# Nanobody design against a putative dioxygenase from Pseudomonadota

The site on this putative dioxygenase posed a problem of desolvation. It combined an acidic helix with strands and loops rich in polar groups, so a binder had to replace the hydrogen bonds to water that it displaced while finding nonpolar surface to cover. All structures and changes in binding described here were computed, and none was measured.

Target sequence: MAILKFDHFNIRAPRELLDEVKTFYEEVVGLKVGPRPNFPFFGYWLYVENQPILHLMDWGEAPQNDEPSARFLDHVAFACDDLEGFIQKFKGLKVDFSSRSFDLPAGGKLTQLNITDPCGTGVELNFTQP

Starting nanobody: QVQLQESGGGLVQAGGSLRLSCAASGNTSNIASMGWYRQAPGKERELVASILNVGLPVYADSVKGRFTISRDNAKNTVYLQMNSLKPEDTAVYYCAARVLLPRPEGSRSHPVRDYWGQGTQVTVSS

Co-folded model of the target and the binder:
């Protein structure tokens, strides 16, 4: 028996925050809304290619800023291409971002861009360069 | 702490226009989004429009094409231009701001707090 792959993560919020989150992940990060099963609650599935890796769910009241779970989950990360394209996009949208780069032990370079989603969660974009 | 001051509500005939304003004051450096919600008698409060700090708007389906949200970043003020008003747009309109609170050192996540205005009445007569 084994873990096969990472499947998805879920963001749960009231409808108004959920639509902001959806807009952020579509327009800033570049995921795409796609097909979703007919659940009895409102939501979105956001895709990279054919994989619905982010599920948004309208369920109950919004978490308060004193909820303990926000303290332990720090960020999520996406593997990306076209570092210069993302930098120009973020500059054009005036996204507040930071950048870090590391040399990899086997050669090449890892660059990270870091942004914050509307829920306050860190979002990291990773770029591997030879 | 953030305080929100709404203005611009009132009585208007169907087909008319109104422009709402909401000015944010206090510690406004980390506002993630600002927007407008409305509540009609006997109904739940619903999103009308919001705008992310990067200028991307979000609209309820019922107002798309009629309402426009915009933001003046220098003044920390958002505006809602409401055109082609209908009697069903009658409600109290509330401004809201979602604020990213200071994060712990080394963290990439922020605690989040919502702030609300007192509301302004919009009445659309038929």
């Amino acid at each position: 028996m084994a873990i096969l792959k990472f499947d998805h993560f879920n963001i749960r919020a009231p409808r108004e925050l959920l639509d902001e989150v959806k807009t952020f992940y579509e327009e800033v990060v570049g995921l795409k809304v796609g097909p979703r099963p007919n659940f009895p609650f409102f939501g979105y599935w956001l895709y990279v290619e054919n994989q619905p890796i982010l599920h948004l769910m309208d369920w109950g009241e919004a978490p308060q800023n004193d909820e303990p779970s926000a303290r332990f989950l720090d960020h999520v990360a996406f593997a990306c291409d076209d570092l210069e394209g993302f930098i120009q996009k973020f500059k054009g949208l005036k996204v507040d971002f930071s950048s870090r780069s590391f040399d990899l032990p086997a050669g090449g370079k890892l660059t990270q861009l870091n942004i914050t989603d509307p829920c306050g969660t860190g979002v990291e974009l990773n770029f591997t360069q030879p | 702490q953030v305080q929100l001051q709404e203005s611009g509500g009132g009585l208007v005939q169907a087909g008319g226009s109104l422009r709402l304003s909401c000015a944010a004051s206090g510690n406004t450096s980390n506002i993630a989004s600002m927007g407008w919600y409305r509540q009609a008698p006997g109904k739940e409060r619903e999103l009308v429009a919001s705008i992310l700090n990067v200028g991307l708007p979000v609209y309820a389906d019922s107002v798309k094409g009629r309402f426009t949200i915009s933001r003046d970043n220098a003044k920390n003020t958002v505006y809602l231009q409401m055109n082609s008003l209908k009697p069903e747009d009658t409600a109290v309109y509330y401004c809201a701001a979602r604020v990213l609170l200071p994060r712990p050192e080394g963290s990439r996540s922020h605690p989040v707090r919502d702030y609300w205005g007192q509301g302004t009445q919009v009445t659309v007569s038929s």

Numbering runs sequentially along each chain, without an antibody scheme. In the starting model, nanobody S33, S50 and R98 converged on target E20, while CDR2 residues L52, L56 and V58 rested on the same helix. CDR3 positions 107–110 lay along target D74, H75 and the strands spanning residues 114–124. Each variant was made from the incumbent, the best design up to that point, and compared with it. All mutations were in the nanobody.

## L56V/V99T/H110R

The predicted effect of L56V/V99T/H110R was negative, and no reliable pose emerged. L56 had covered target T23 and E27, and H110 had lain against target T116 with a main-chain hydrogen bond to G120. V99 had no consistent partner. Valine's shorter reach or arginine's length may have disturbed the fit.

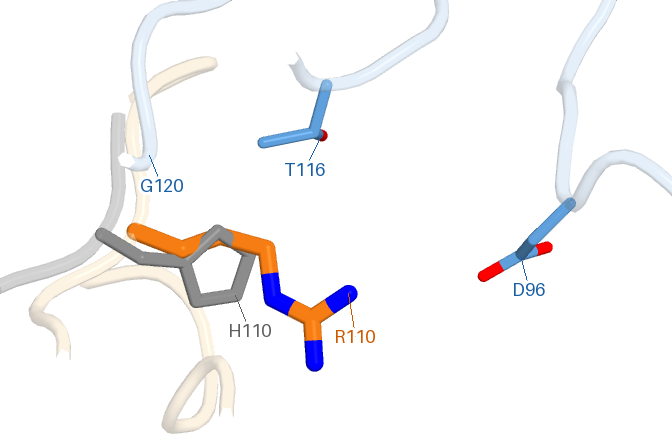
H110R near target D96, T116 and G120, with the old side chain gray, the new one orange and target residues blue, as in all close-ups. Only one of the repeated predictions is pictured each time, with dashes for its possible hydrogen bonds; a bond that most other predictions lack is treated as absent in the text.

## V58G/S109A/V112L

V58G/S109A/V112L had a negative effect on predicted binding and left the pose uncertain. Glycine removed the side chain touching target D19 and T23, and alanine removed the hydroxyl bonded to the backbone of target D74. Either loss could have mattered, as could the added bulk at 112, beside target C119.

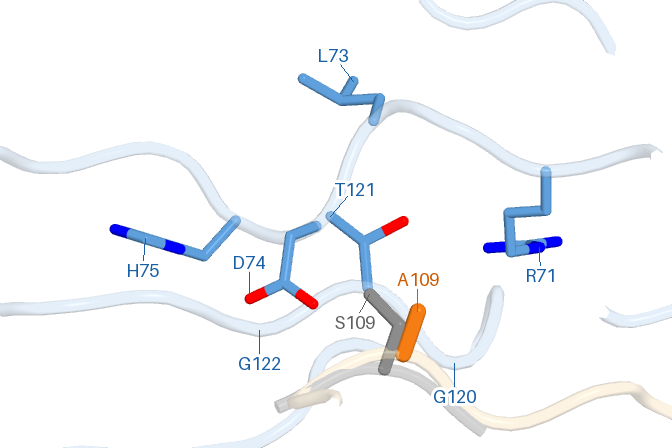
S109A with target L73, D74, H75 and G120–G122.

## L100Y/S107Y

For L100Y/S107Y, the predicted effect was positive, and it became the incumbent. In CDR3, L100 had only grazed target T116 and G120. Tyrosine settled against both and hydrogen-bonded to the backbone of target T116 and D117, plausibly because its ring carried a hydroxyl within reach of the strand.

Y107 gave up serine's hydrogen bond to target D74 and made little contact, while nanobody S109 rearranged its bonds to that aspartate. Nanobody R98 lost its salt bridge to target E20. The contacts pointed to Y100 as the likelier contributor, though it was not tested alone.

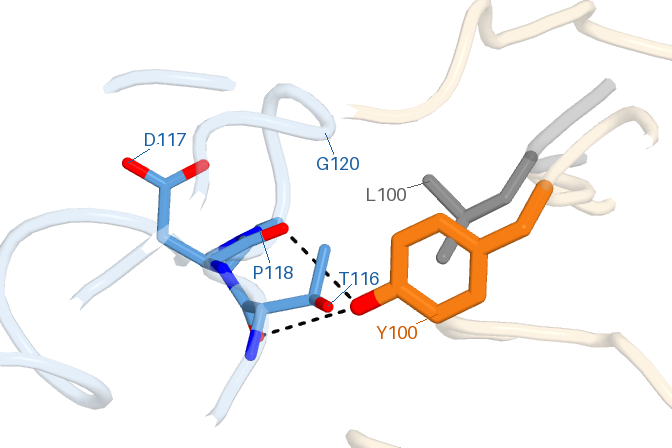
L100Y beside target T116, D117, P118 and G120.

## S33T/V58T

S33T/V58T came out negative in the prediction. In CDR1, T33 touched target E20 without serine's hydrogen bond. T58 gained a hydrogen bond to target T23, but both it and nanobody L52 lost contact with E20. The R98 salt bridge returned, yet this apparently did not compensate for the other changes around that glutamate.

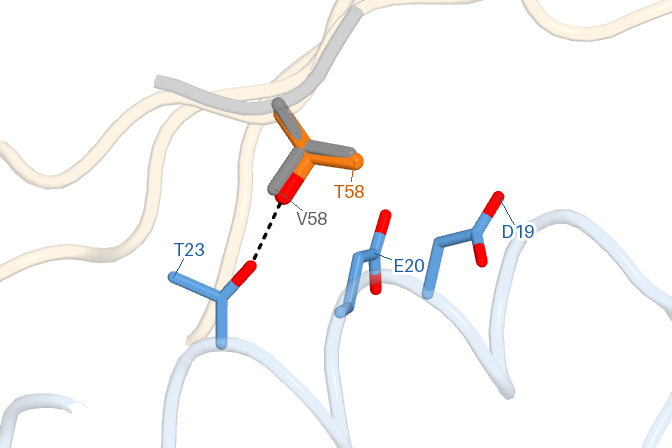
V58T next to target D19, E20 and T23.

## L52R/R108K

With L52R/R108K, the predicted effect was strongly negative, and the complex could not be modelled with confidence. L52 had sat on target E20, T23 and F24, a partly nonpolar spot that may have suited arginine poorly despite the nearby acid. R108 had bonded to target Q112, N114 and E124. Lysine kept the charge but offered less scope for such a network.

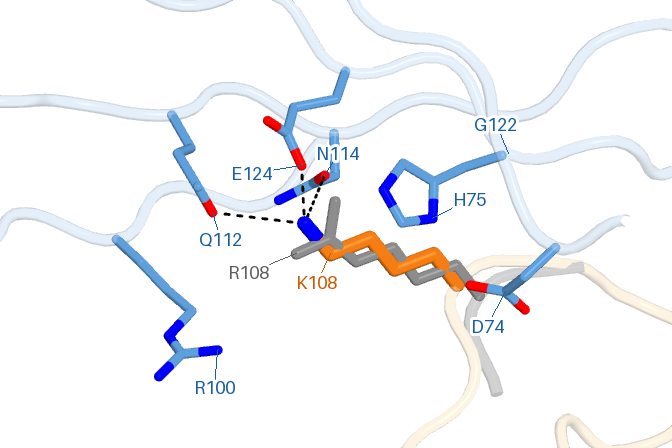
R108K among target D74, H75, R100, Q112, N114 and E124.

## S50Q/H110Y

S50Q/H110Y produced a large negative change in predicted binding. Glutamine in CDR2 lost serine's hydrogen bond to target E20 and scarcely reached the helix, perhaps being too long to align there. Y110 kept histidine's contacts with target T116 and G120 and added a main-chain bond to target R71. The visible loss was therefore at 50, although tyrosine could also have carried a cost.

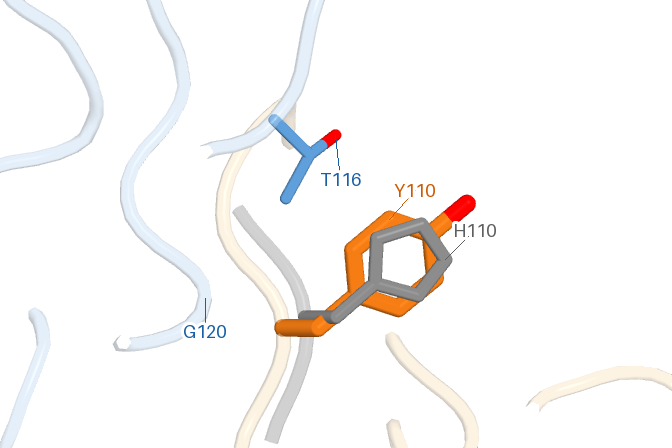
H110Y with target T116 and G120.

## L56K/V58I

The computed effect of L56K/V58I was sharply negative, with no dependable pose. Lysine might have paired with target E27, but it replaced a leucine that covered both that residue and T23. Isoleucine added bulk where valine already met target D19, E20 and T23. Close nonpolar fit may have mattered more here than charge complementarity.

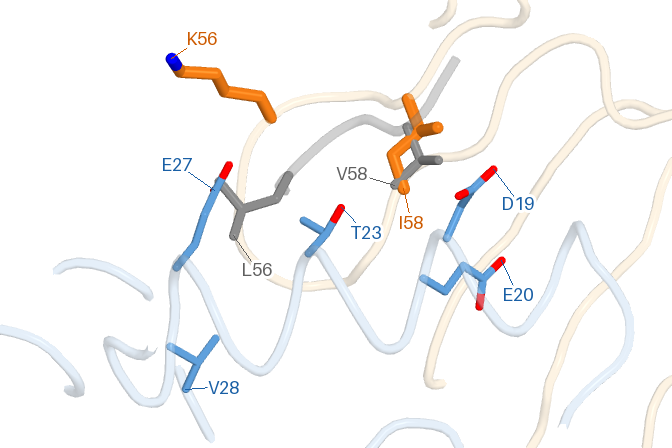
L56K and V58I along target D19, E20, T23 and E27.

## R108I/P111L/D114N

R108I/P111L/D114N had a positive predicted effect and took over as the incumbent. I108 gave up arginine's side-chain bonds, including the salt bridge to target E124, but also ended a close approach to the like-charged target R100. It kept the main-chain bond to target D74 and nestled against H75, N114 and G122.

L111 spread across target D66, E67 and P68, where proline had only brushed P68. Nanobody residue 114, previously without a steady partner, formed a main-chain bond to target N65. Nanobody H110 also gained a hydrogen bond to target T116, R103 reached target P68, and R98 regained its salt bridge. Broader coverage of this acidic loop and less electrostatic repulsion were both plausible reasons for the gain.

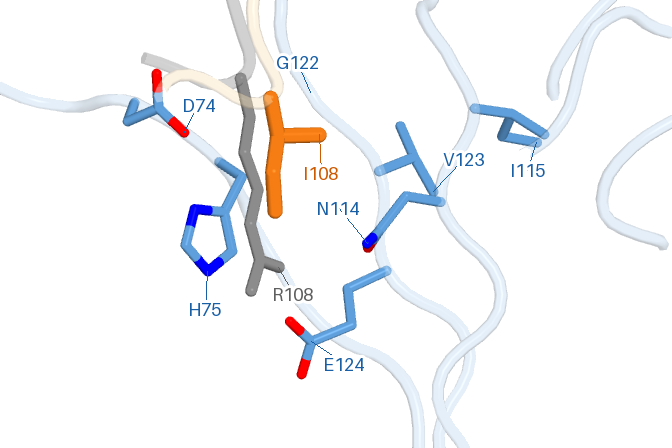
R108I amid target D74, H75, N114, G122 and E124.

## L52D/N114G

Predicted binding took a steep negative turn with L52D/N114G, and the pose became unreliable. Aspartate put a negative charge where leucine had touched target E20 and T23, probably inviting repulsion. Glycine could in principle have kept the main-chain bond to target N65, but may have loosened CDR3.

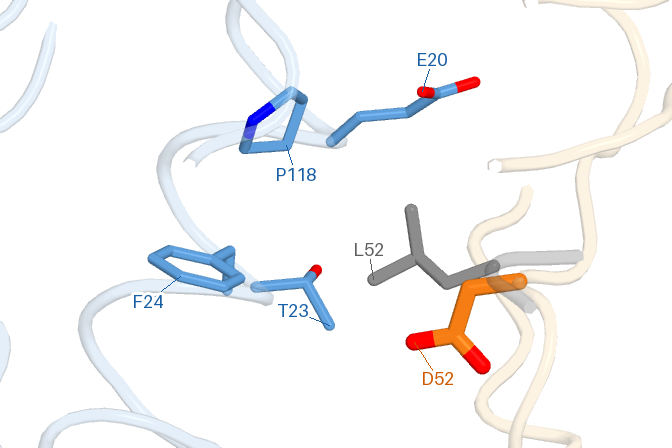
L52D, overlaid on the incumbent's pose, with target E20, T23, F24 and P118.

## V54A/L101K

The prediction for V54A/L101K was positive, making it the new incumbent. In CDR3, L101 had hardly touched target D66, whereas lysine lay against it and formed a salt bridge. In CDR2, alanine traded valine's contact with target V95 for glancing ones with V28, L93 and V95. The new ion pair was the more evident explanation, but the mutations were not separated.

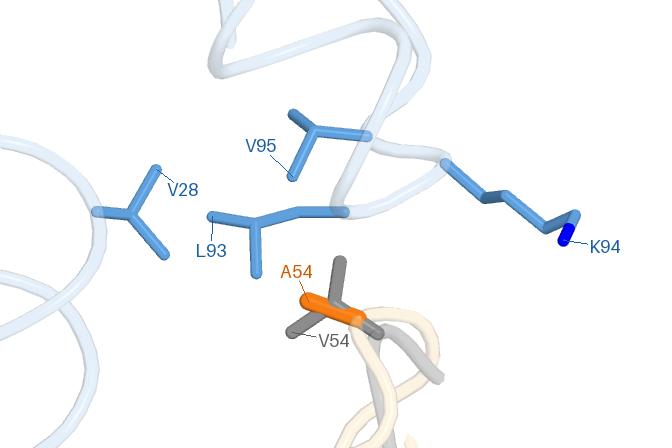
V54A facing target V28, L93, K94 and V95.

## V58D/H110T

V58D/H110T was markedly negative by computation and yielded no trustworthy pose. Aspartate replaced a valine lying against target D19 and E20, likely crowding like charges together. Threonine removed the histidine ring that had both rested on and hydrogen-bonded to target T116.

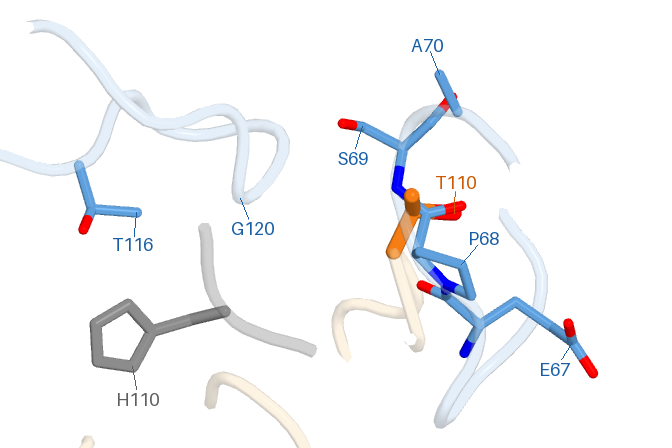
H110T, overlaid on the incumbent's pose, with target E67–A70, T116 and G120.

## I108D/S109T

A large negative effect was predicted for I108D/S109T. D108 hydrogen-bonded to target H75, but lost isoleucine's nonpolar contacts and sat near the carboxylates of target D74 and E124, a likely source of repulsion. T109 bonded to the backbone of target L73 and D74, while losing serine's snug contact with D74 and T121.

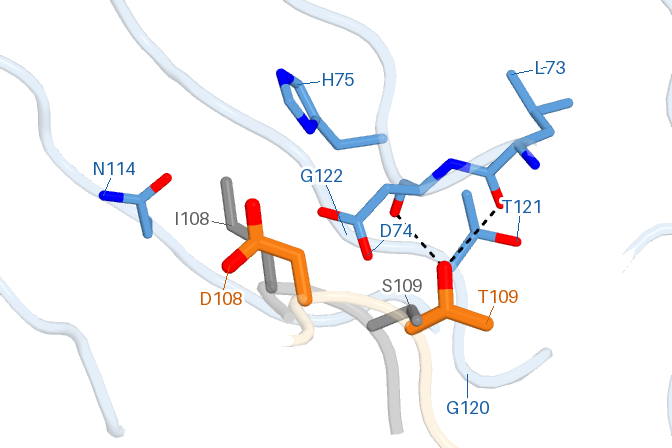
I108D and S109T with target L73, D74, H75, N114 and T121.

## Y100F/R103V/L111V

Y100F/R103V/L111V also had a strongly negative predicted effect. F100 still touched target T116 but, lacking a hydroxyl, lost the bonds to the backbone of T116 and D117. V103 retained arginine's contact with target P68, while the shorter V111 no longer reached it. Salt bridges from nanobody K101 to target D66 and nanobody D61 to target R15 disappeared too, so the hydroxyl's share remained uncertain.

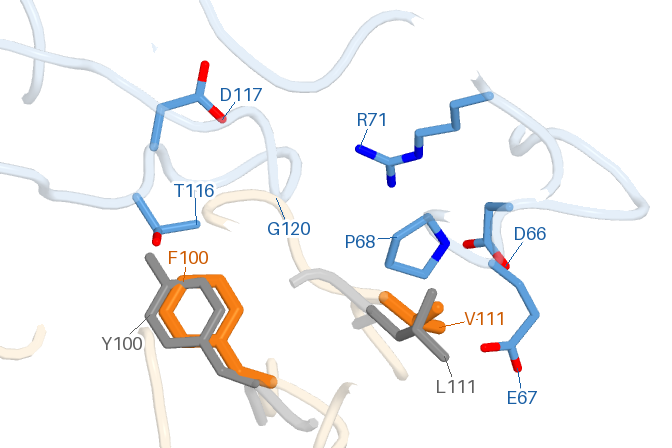
Y100F and L111V with target D66, E67, P68, T116 and D117.

## A54W/V112N

For A54W/V112N, the modelled effect was heavily negative, with no settled pose. Tryptophan may have been too large for the space beside target V28, L93 and V95. V112 had made a main-chain bond to target D66, and asparagine's different backbone preferences could have disturbed it.

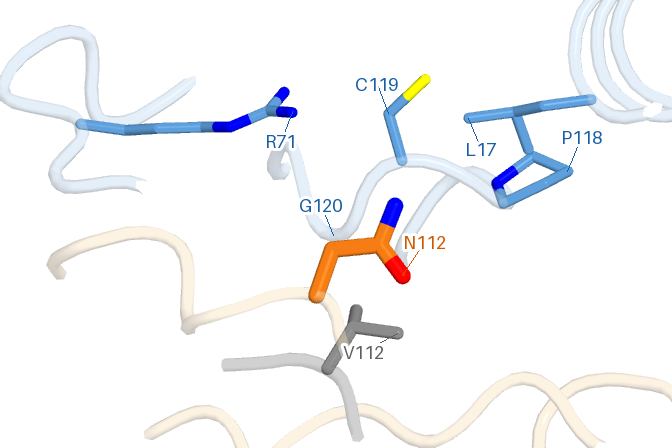
V112N near target L17, R71, P118, C119 and G120.

## S109N/L111V

The effect predicted for S109N/L111V was negative and large. N109 reached the backbone of target A70 and L73, but lost serine's side-chain bond to D74 and its contact with T121. This time V111 kept all of leucine's partners. However, nanobody R103 left target P68, V112 lost its bond to target D66, and D61 lost its salt bridge, suggesting a wider shift in the fit.

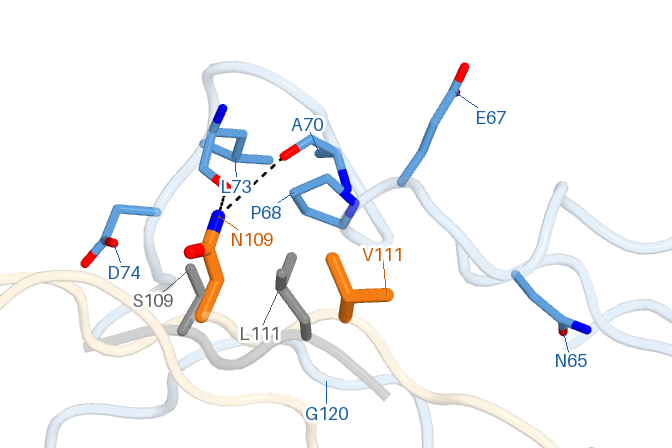
S109N and L111V with target E67, P68, A70, L73 and D74.

## I108R/H110R

I108R/H110R moved predicted binding far in the negative direction. Restoring arginine at 108 recovered the bonds to target Q112, N114 and E124. R110 kept the main-chain bond to target G120 but lost histidine's hold on T116, and nanobody D61, R103 and S109 also lost contacts. Since earlier incumbents had carried R108, position 110 was a reasonable suspect, though unproven.

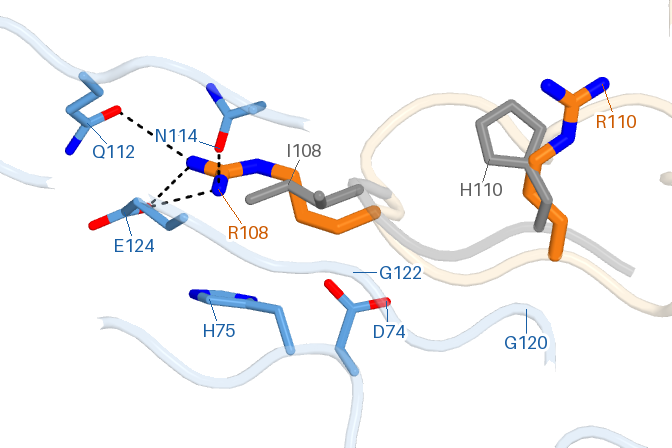
I108R and H110R with target D74, H75, Q112, N114, G120 and E124.

## The resulting design

The best design came from V54A/L101K and carried V54A/L100Y/L101K/S107Y/R108I/P111L/D114N. It had a confidently modelled interface and was predicted to bind far better than the starting nanobody.

Final nanobody: QVQLQESGGGLVQAGGSLRLSCAASGNTSNIASMGWYRQAPGKERELVASILNAGLPVYADSVKGRFTISRDNAKNTVYLQMNSLKPEDTAVYYCAARVYKPRPEGYISHLVRNYWGQGTQVTVSS

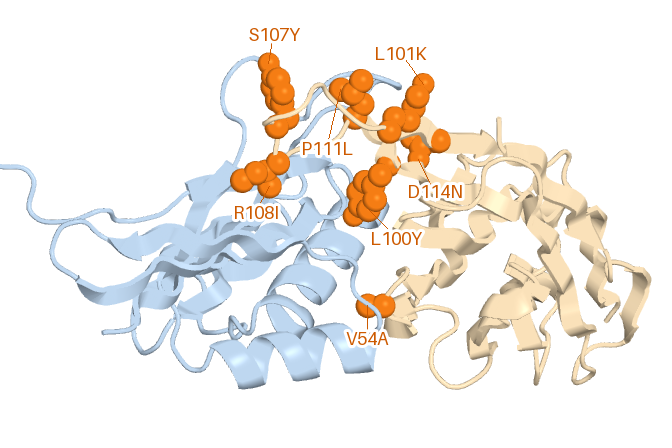
The final complex, with the target pale blue, the nanobody pale orange and side chains differing from the start as orange spheres.

## What the predictions favored

Every variant combined mutations, so preferences at individual positions remained inferences. Against the target helix, the predictions favored keeping nanobody S33 and S50 as small hydrogen-bond donors to target E20, with R98 supplying the countercharge. The nonpolar nanobody residues L52, L56 and V58 covered the helix, and a small side chain sufficed at 54.

Along the target strands, they favored a tyrosine hydroxyl at nanobody position 100, a branched nonpolar side chain at 108, serine at 109 and histidine at 110. At the acidic loop around target D66, nanobody K101 and R113 provided positive charge, L111 provided nonpolar cover, and positions 112 and 114 bonded through their main chains.

Changes to avoid were acids at nanobody positions 52, 58 or 108, great bulk at 54, and replacement of S109 or H110. Positive charge was not a general remedy on this acidic surface: it accompanied a predicted gain at 101, where there had been little contact to lose, but predicted losses at 52, 56 and 110, where it replaced side chains already in close contact.